# Reading a series of nanobody variants against a ParB/Sulfiredoxin domain

The target, from a ParB/Sulfiredoxin domain-containing protein of Pseudomonadota: MQIEFVEPASLRHIEKFSARRVVWLRTKILREGLWIKPLALDLHHNLVLDGQHRMEVALSLGLKKVPVVRFDYPAVPLHSLREKHQFDWLDVTRRALSGDIYPYKTVKHNFIAPLPACALTLEALGYES

The starting binder, a 124-residue nanobody (VHH): EVQLVESGGGVVQPGGSLRLSCAASGFTSRYNIMYWYRQAAGIERELIASILTSGTTNYADSVKGRFTISRDNSENTMYLQMNSLRAEDTGLYYCVKLDLDSPFVPLSEVKTHWGQGTLVTVSS

A model of the two together, with the target as the first chain:
Amino acid sequence: MQIEFVEPASLRHIEKFSARRVVWLRTKILREGLWIKPLALDLHHNLVLDGQHRMEVALSLGLKKVPVVRFDYPAVPLHSLREKHQFDWLDVTRRALSGDIYPYKTVKHNFIAPLPACALTLEALGYES
Amino acid sequence: EVQLVESGGGVVQPGGSLRLSCAASGFTSRYNIMYWYRQAAGIERELIASILTSGTTNYADSVKGRFTISRDNSENTMYLQMNSLRAEDTGLYYCVKLDLDSPFVPLSEVKTHWGQGTLVTVSS
Repeated sequence: MQIEFVEPASLRHIEKFSARRVVWLRTKILREGLWIKPLALDLHHNLVLDGQHRMEVALSLGLKKVPVVRFDYPAVPLHSLREKHQFDWLDVTRRALSGDIYPYKTVKHNFIAPLPACALTLEALGYES
Repeated sequence: EVQLVESGGGVVQPGGSLRLSCAASGFTSRYNIMYWYRQAAGIERELIASILTSGTTNYADSVKGRFTISRDNSENTMYLQMNSLRAEDTGLYYCVKLDLDSPFVPLSEVKTHWGQGTLVTVSS
């Protein structure tokens, strides 16, 4: 898996997120001064498969770039965390592109291996305090 | 060889103040990212304050408004000014410094250096 860098404004949510968790995560990252976990994206549309809250933190900090790892979405296993929802990668993609994203805690992706952890200074990501 | 030496711990009454110092030597890193951690008995270490290379500071909610992290002009000594101390502030306080040679490394290559700790006891 190879880490790339993308502009946060180019990212697309696939599901809603918790504003409270964004605030908590922003505080944690600022205190540590490091970005550890890359976001998981699809190949073509910058759909955030993992890292909805990290996307929002990056936007709120005004970062110029964030680390990502890309996946061939049809090959990524997923399931619904909600009993009444049935969908596949194409359904998720269509909704994200139309702006009609899933509720918070709906889509669970099962990546075969952990994403590579990194230590990136916030300055390297364009943070200006 | 790198060294971090804490000092300034002691026994103080509730509402009192202490100033901790951490002398850093032997570091060649371009980045100067330092932390204060504390550990009370039976509890995991807590990151309470940070100062980044830029001088930007951040605090845990538990100490915000009471503690101030700073560095001297040489940036070889870090301080923690602790005011309005409470019994729950009792613990072993560690100076911590990251040893980074690049703004981007695999996490497994980051070296984190810890001092020996200095004990703070807040009791009447």

The site has two parts. The binder's CDR1, CDR2 and nearby framework meet a helix end and the following loop at target Leu30 to Leu34, while CDR3 runs along target Ala117 to Thr121, pairing backbone with backbone. Numbering is sequential along each chain, with no antibody scheme applied.

All structures and binding verdicts here are computed rather than measured. Each variant makes its swaps in the best binder so far, the incumbent, and is compared with it.

## 1. p.Ser50Gln + p.Asn58Ile

With p.Ser50Gln + p.Asn58Ile, predicted affinity decreases sharply. In the incumbent's CDR2, Ser50 hydrogen-bonds to the backbone of target Arg31, and Asn58 to that of target Leu30. The variant has no reliable pose. Glutamine may be too long for the first bond, and isoleucine's side chain cannot make the second.

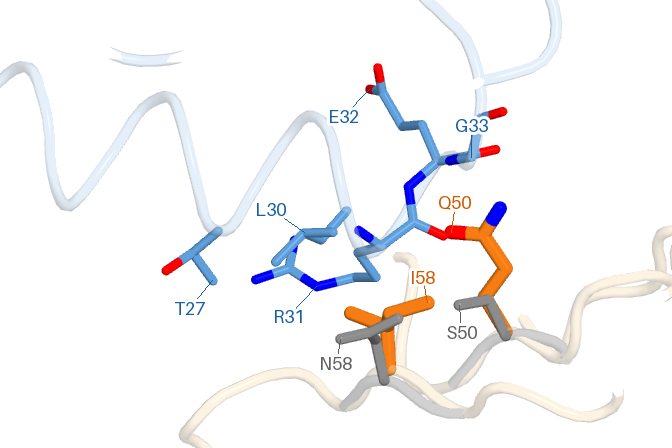
Swaps p.Ser50Gln + p.Asn58Ile laid onto the earlier pose, with old side chains gray, new ones orange and target residues, including Leu30 and Arg31, blue. These views use one predicted model apiece and draw its polar contacts as dashes; the text goes by what most predictions agree on, which may be fewer bonds.

## 2. p.Ile33Tyr + p.Leu52Lys + p.Asp101Pro

After p.Ile33Tyr + p.Leu52Lys + p.Asp101Pro, modelled binding improves, and this becomes the incumbent. In CDR1, Tyr33 rests against target Gly33 and Leu34, where isoleucine hardly reached. In CDR2, Lys52 trades leucine's packing on target Gly33 for hydrogen bonds to the backbone of Leu30 and Arg31. A helix end exposes carbonyls, which plausibly suit lysine's amine. CDR3 position 101 makes no lasting contact either way.

Binder Ala60 also gains contact with target Arg31, while binder Thr56 and Leu98 lose packing and Asn58 loses its hydrogen bond. No single swap can take the credit.

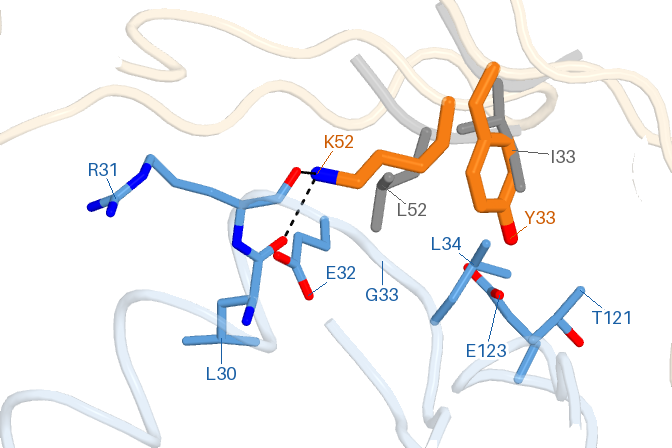
Swaps p.Ile33Tyr + p.Leu52Lys beside target Leu30 through Leu34.

## 3. p.Tyr33Ser + p.Leu107Tyr

For p.Tyr33Ser + p.Leu107Tyr, expected affinity falls far below the incumbent's, and no trustworthy pose emerges. CDR3's Leu107 normally nestles against target Ile36, Ala117 and Cys118. Tyrosine may crowd that spot, while serine at binder position 33 is probably too short to cover target Leu34.

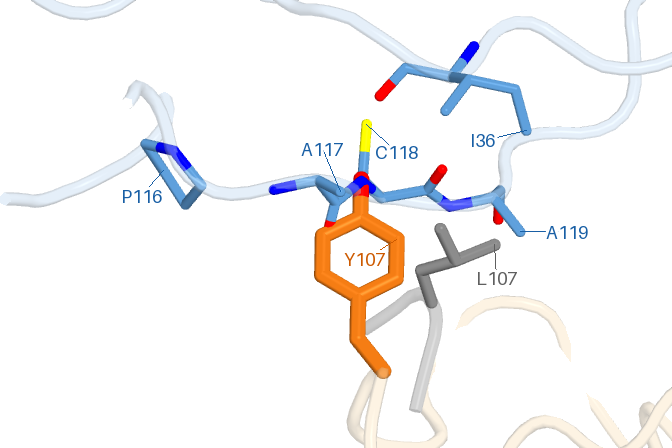
Swap p.Leu107Tyr overlaid on the earlier pose, near target Ile36, Ala117 and Cys118.

## 4. p.Tyr33Met + p.Leu107Pro

The forecast for p.Tyr33Met + p.Leu107Pro is a large affinity loss. Met33 still touches target Gly33 and Leu34, so suspicion leans toward Pro107. Proline has no backbone NH to donate, and both the hydrogen bond with target Ala117 and the packing on Ile36 disappear. Binder Lys52 also loses its bond to target Arg31.

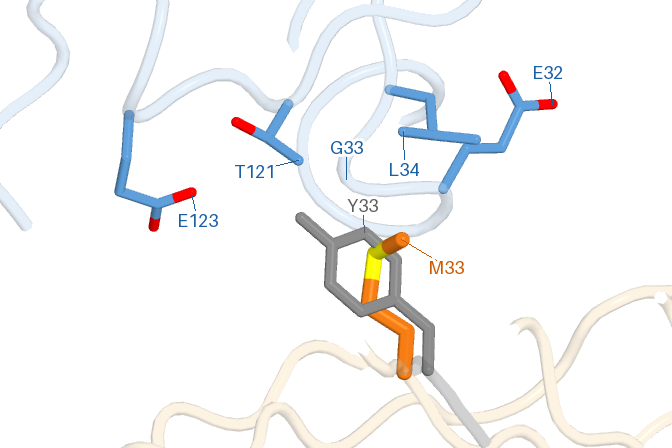
Swap p.Tyr33Met beside target Gly33 and Leu34.

## 5. p.Tyr33Asn + p.Lys52Leu + p.Pro106Leu

The binder takes p.Tyr33Asn + p.Lys52Leu + p.Pro106Leu, and its predicted grip loosens greatly. Asn33 only grazes the target, and Leu52 returns to target Gly33 without lysine's hydrogen bonds. CDR3 position 106 stays peripheral. Binder Asn58 and Leu98 recover their starting contacts, but Ala60 loses target Arg31 and Leu107 loses target Cys118. The changes at 33 and 52 look the likelier causes.

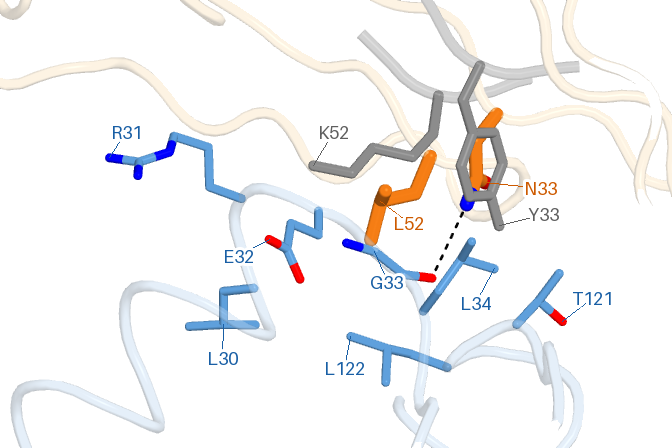
Swaps p.Tyr33Asn + p.Lys52Leu with target Leu30 through Leu34.

## 6. p.Tyr33Asn + p.Thr56Gln + p.Leu107Ile

Given p.Tyr33Asn + p.Thr56Gln + p.Leu107Ile, affinity is expected to decrease. Ile107 keeps leucine's contacts, and Gln56 in CDR2 reaches target Ser129. However, Asn33 gives up the ring's packing, Lys52 loses its bond to target Arg31, and Phe104 slips off target Ile3. Renewed packing by binder Tyr31 and Leu98 apparently fails to compensate.

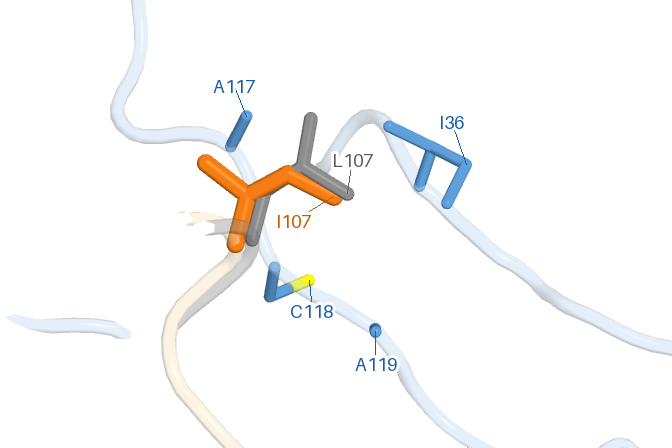
Swap p.Leu107Ile among target Ile36, Ala117 and Cys118.

## 7. p.Tyr33His + p.Tyr35Val

After p.Tyr33His + p.Tyr35Val, computed binding deteriorates badly, leaving no dependable pose. In the incumbent's CDR1, Tyr35 lies against target Glu32 and hydrogen-bonds to its backbone. Valine has neither the reach nor the hydroxyl for that job, and histidine offers the neighbouring target loop a smaller, more polar ring.

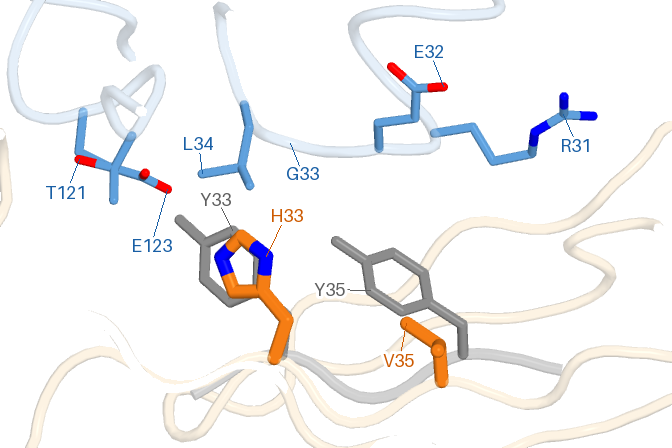
Swaps p.Tyr33His + p.Tyr35Val near target Glu32, Gly33 and Leu34.

## 8. p.Tyr33Gln + p.Pro103Gln

For p.Tyr33Gln + p.Pro103Gln, predicted affinity falls. Gln33 bonds to the backbone of target Gly33, and Gln103 in CDR3 adds packing on target Thr121 and Ala124 while keeping its backbone bond. Against that, binder position 33 lets go of target Leu34, and Lys52 loses its bonds to the helix end. New contacts need not repay those they displace.

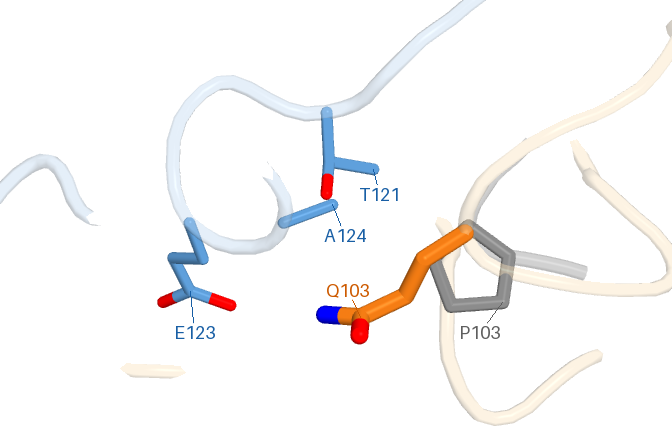
Swap p.Pro103Gln beside target Thr121, Glu123 and Ala124.

## 9. p.Tyr35Phe + p.Phe104Ile

The prediction flags p.Tyr35Phe + p.Phe104Ile as a large affinity loss, with no credible pose. Phe35 lacks the hydroxyl to bond with target Glu32. In CDR3, Phe104 normally spans a hydrophobic patch of target Ile3, Phe5, Cys118 and Leu120, which isoleucine probably fills less well. Either swap could be responsible.

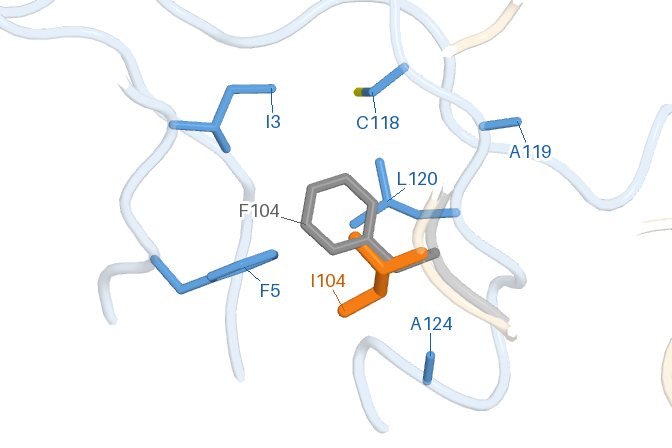
Swap p.Phe104Ile with target Ile3, Phe5, Cys118 and Leu120.

## 10. p.Lys52Leu + p.Leu107Pro

Altered by p.Lys52Leu + p.Leu107Pro, the binder has a much looser modelled grip. Its placement is uncertain, but chemistry suggests damage to both halves of the site: Leu52 cannot replace lysine's bonds to target Leu30 and Arg31, and Pro107 cannot donate a backbone bond to target Ala117.

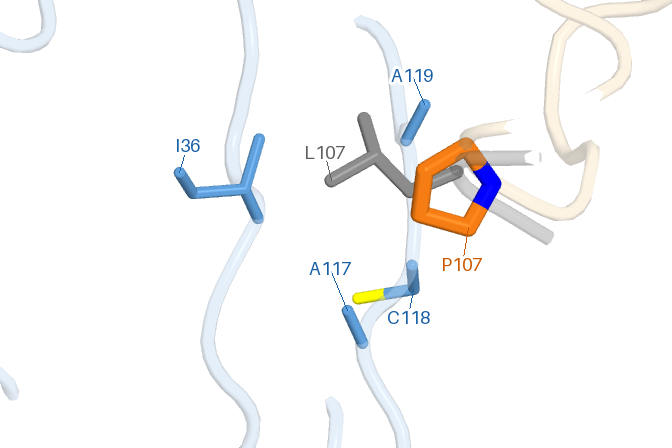
Swap p.Leu107Pro next to target Ile36 and Ala117.

## 11. p.Tyr33Asn + p.Lys52Arg + p.Thr112Glu

With p.Tyr33Asn + p.Lys52Arg + p.Thr112Glu, affinity is predicted to decrease. Arg52 keeps the bond to target Leu30, drops that to Arg31, and adds packing on Gly33 and a salt bridge with Glu123. Binder Ser54 also bonds to that glutamate. CDR3 position 112 stays off the interface. Asn33 again makes only glancing contact, so arginine itself may not be at fault.

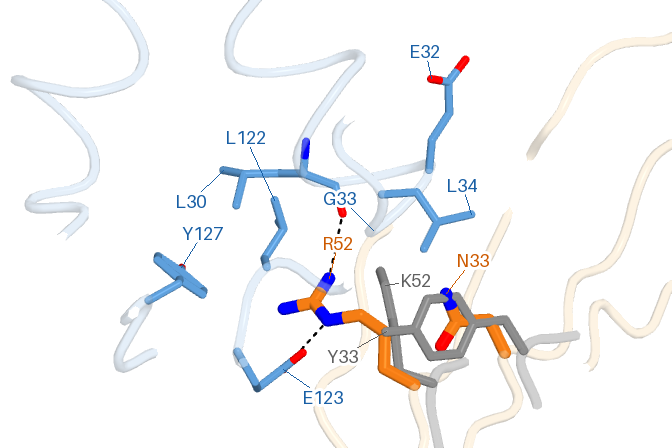
Swaps p.Lys52Arg + p.Tyr33Asn near target Leu30, Gly33 and Glu123.

## 12. p.Tyr33Glu + p.Ser50Asp + p.Leu107Phe

Following p.Tyr33Glu + p.Ser50Asp + p.Leu107Phe, modelled binding deteriorates severely, with no settled pose to inspect. Ser50 probably donates its hydrogen bond to the carbonyl of target Arg31, which a charged aspartate cannot do. Glu33 would bring charge near target Leu34, and Phe107 may be too bulky beside target Ile36.

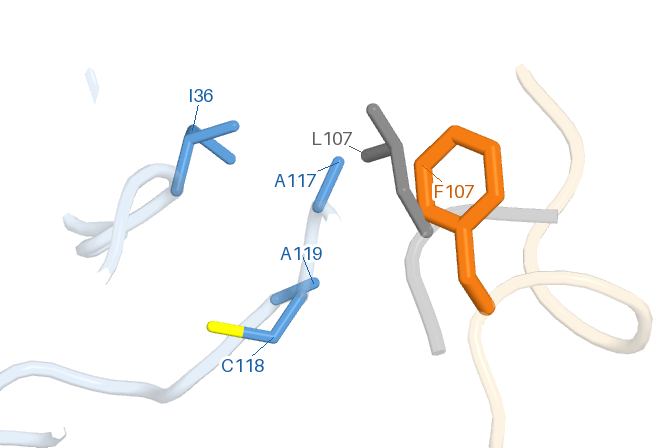
Swap p.Leu107Phe superimposed on the earlier pose, by target Ile36 and Cys118.

## 13. p.Ser50Glu + p.Lys52Met

For p.Ser50Glu + p.Lys52Met, computed affinity falls steeply, and the binder finds no convincing position. Both original side chains hydrogen-bond to the target backbone at the helix end. Neither replacement is a donor, and glutamate would put negative charge near the carbonyls, a plausible further penalty.

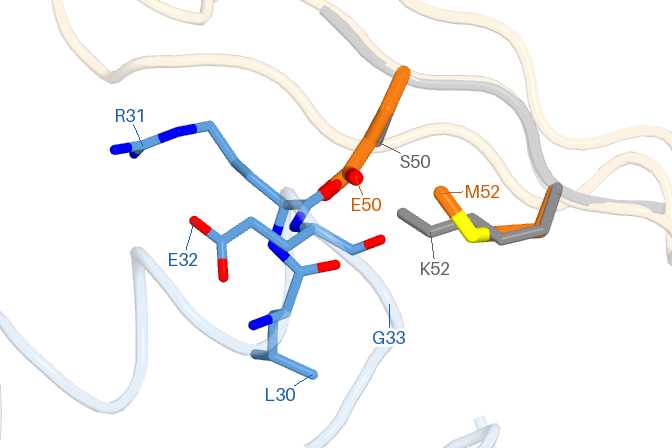
Swaps p.Lys52Met + p.Ser50Glu laid onto the earlier pose, by target Leu30 through Gly33.

## 14. p.Leu100Phe + p.Pro103Thr

The forecast for p.Leu100Phe + p.Pro103Thr is an affinity gain, and both CDR3 swaps join the incumbent. Leu100 lay against target Leu34 and Ala119, whereas Phe100 spans target Leu34 and Thr121. Thr103 keeps the backbone bond with target Thr121 and now packs against it too. Better coverage of that threonine may explain the gain, though the swaps are not separated here.

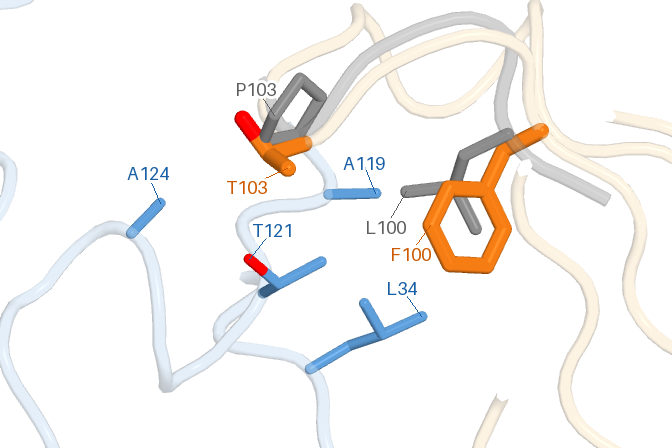
Swaps p.Pro103Thr + p.Leu100Phe with target Leu34, Ala119 and Thr121.

## 15. p.Asn58Asp + p.Phe100Leu + p.Pro106Leu

The binder receives p.Asn58Asp + p.Phe100Leu + p.Pro106Leu, and its expected grip loosens. Asp58 retains contact with target Leu30 and Arg31, and Leu106 remains marginal. The clearest change is that Leu100 merely brushes target Leu34 and misses Thr121. That supports a role for the phenyl ring without isolating it.

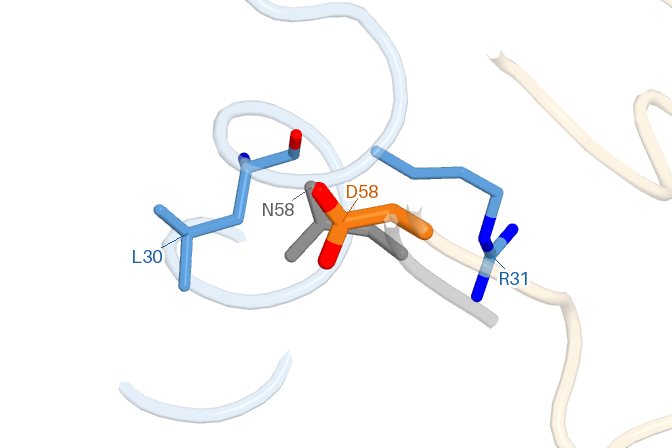
Swap p.Asn58Asp beside target Leu30 and Arg31.

## 16. p.Ser50Gln + p.Phe100Thr

Given p.Ser50Gln + p.Phe100Thr, predicted affinity decreases drastically, and the pose is unresolved. Glutamine again replaces the small serine that bonds to target Arg31, and threonine is probably too short to bridge target Leu34 and Thr121 as Phe100 does.

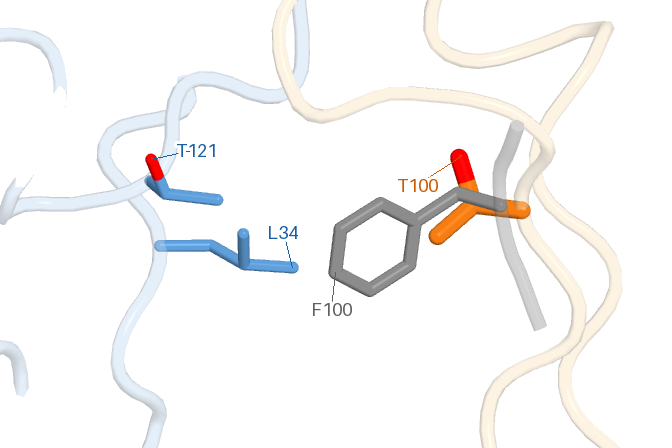
Swap p.Phe100Thr overlaid on the earlier pose, with target Leu34 and Thr121.

## 17. p.Tyr59Ser + p.Val105Ile

After p.Tyr59Ser + p.Val105Ile, modelled binding remains comparable, so the incumbent stays. CDR2 position 59 only skims target Arg31 with either residue. CDR3 position 105 bonds to target Ala119 through its backbone, which presumably works as well with isoleucine as with valine.

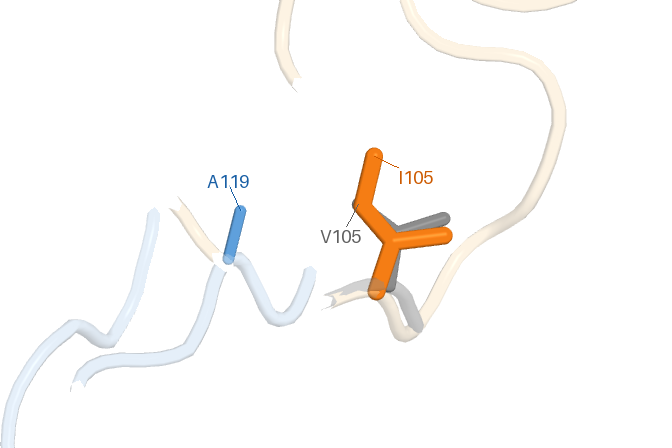
Swap p.Val105Ile alongside target Ala119.

## 18. p.Tyr33His + p.Thr103Met

For p.Tyr33His + p.Thr103Met, expected affinity falls a long way, and no reliable pose remains. Histidine may not reproduce tyrosine's fit on target Gly33 and Leu34. Methionine could keep the backbone bond to target Thr121 but might pack differently. The contacts alone do not explain so large a drop.

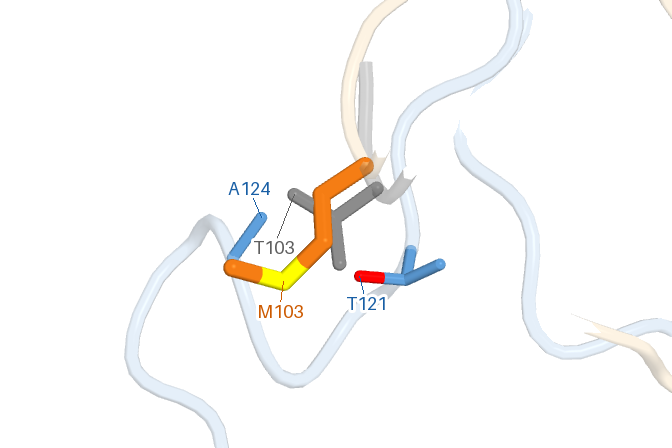
Swap p.Thr103Met near target Thr121 and Ala124.

## The final design and what the predictions favor

The best design overall is variant 14: EVQLVESGGGVVQPGGSLRLSCAASGFTSRYNYMYWYRQAAGIERELIASIKTSGTTNYADSVKGRFTISRDNSENTMYLQMNSLRAEDTGLYYCVKLDFPSTFVPLSEVKTHWGQGTLVTVSS

It carries p.Ile33Tyr + p.Leu52Lys + p.Leu100Phe + p.Asp101Pro + p.Pro103Thr. Its predicted binding is far better than the start's, with moderate confidence in the modelled interface.

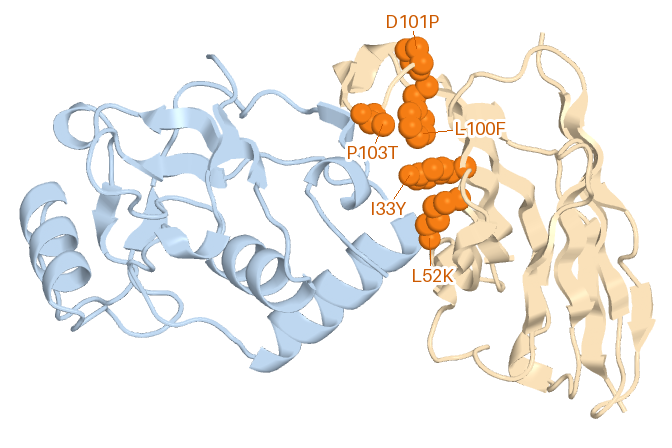
The final complex, with the target pale blue, the binder pale orange and side chains that differ from the start as orange spheres.

At the target's helix end, the predictions favor hydrogen-bond donors aimed at the backbone: the binder's small Ser50, positively charged Lys52 and Tyr35. Binder Leu47, Asn58 and Ala60 pack around target Arg31. Over target Leu34, the preference is for aromatic rings at binder Tyr33 and Phe100. Every variant replacing Tyr33 fares worse, although each also carries other swaps.

Along the target strand, the predictions favor intact backbone pairing from binder positions 103, 105 and 107. Threonine at 103 adds packing, Phe104 covers the hydrophobic patch, and the aliphatic Leu107 meets target Ile36. Binder positions 59 and 105 appear to tolerate the swaps tried.

Since the swaps come in groups, the cautions are inferences: in the binder, avoid longer or acidic residues at 50, smaller or more polar replacements for Tyr33, loss of the donors at 35 and 52, smaller side chains at 100 and 104, and proline or aromatics at 107.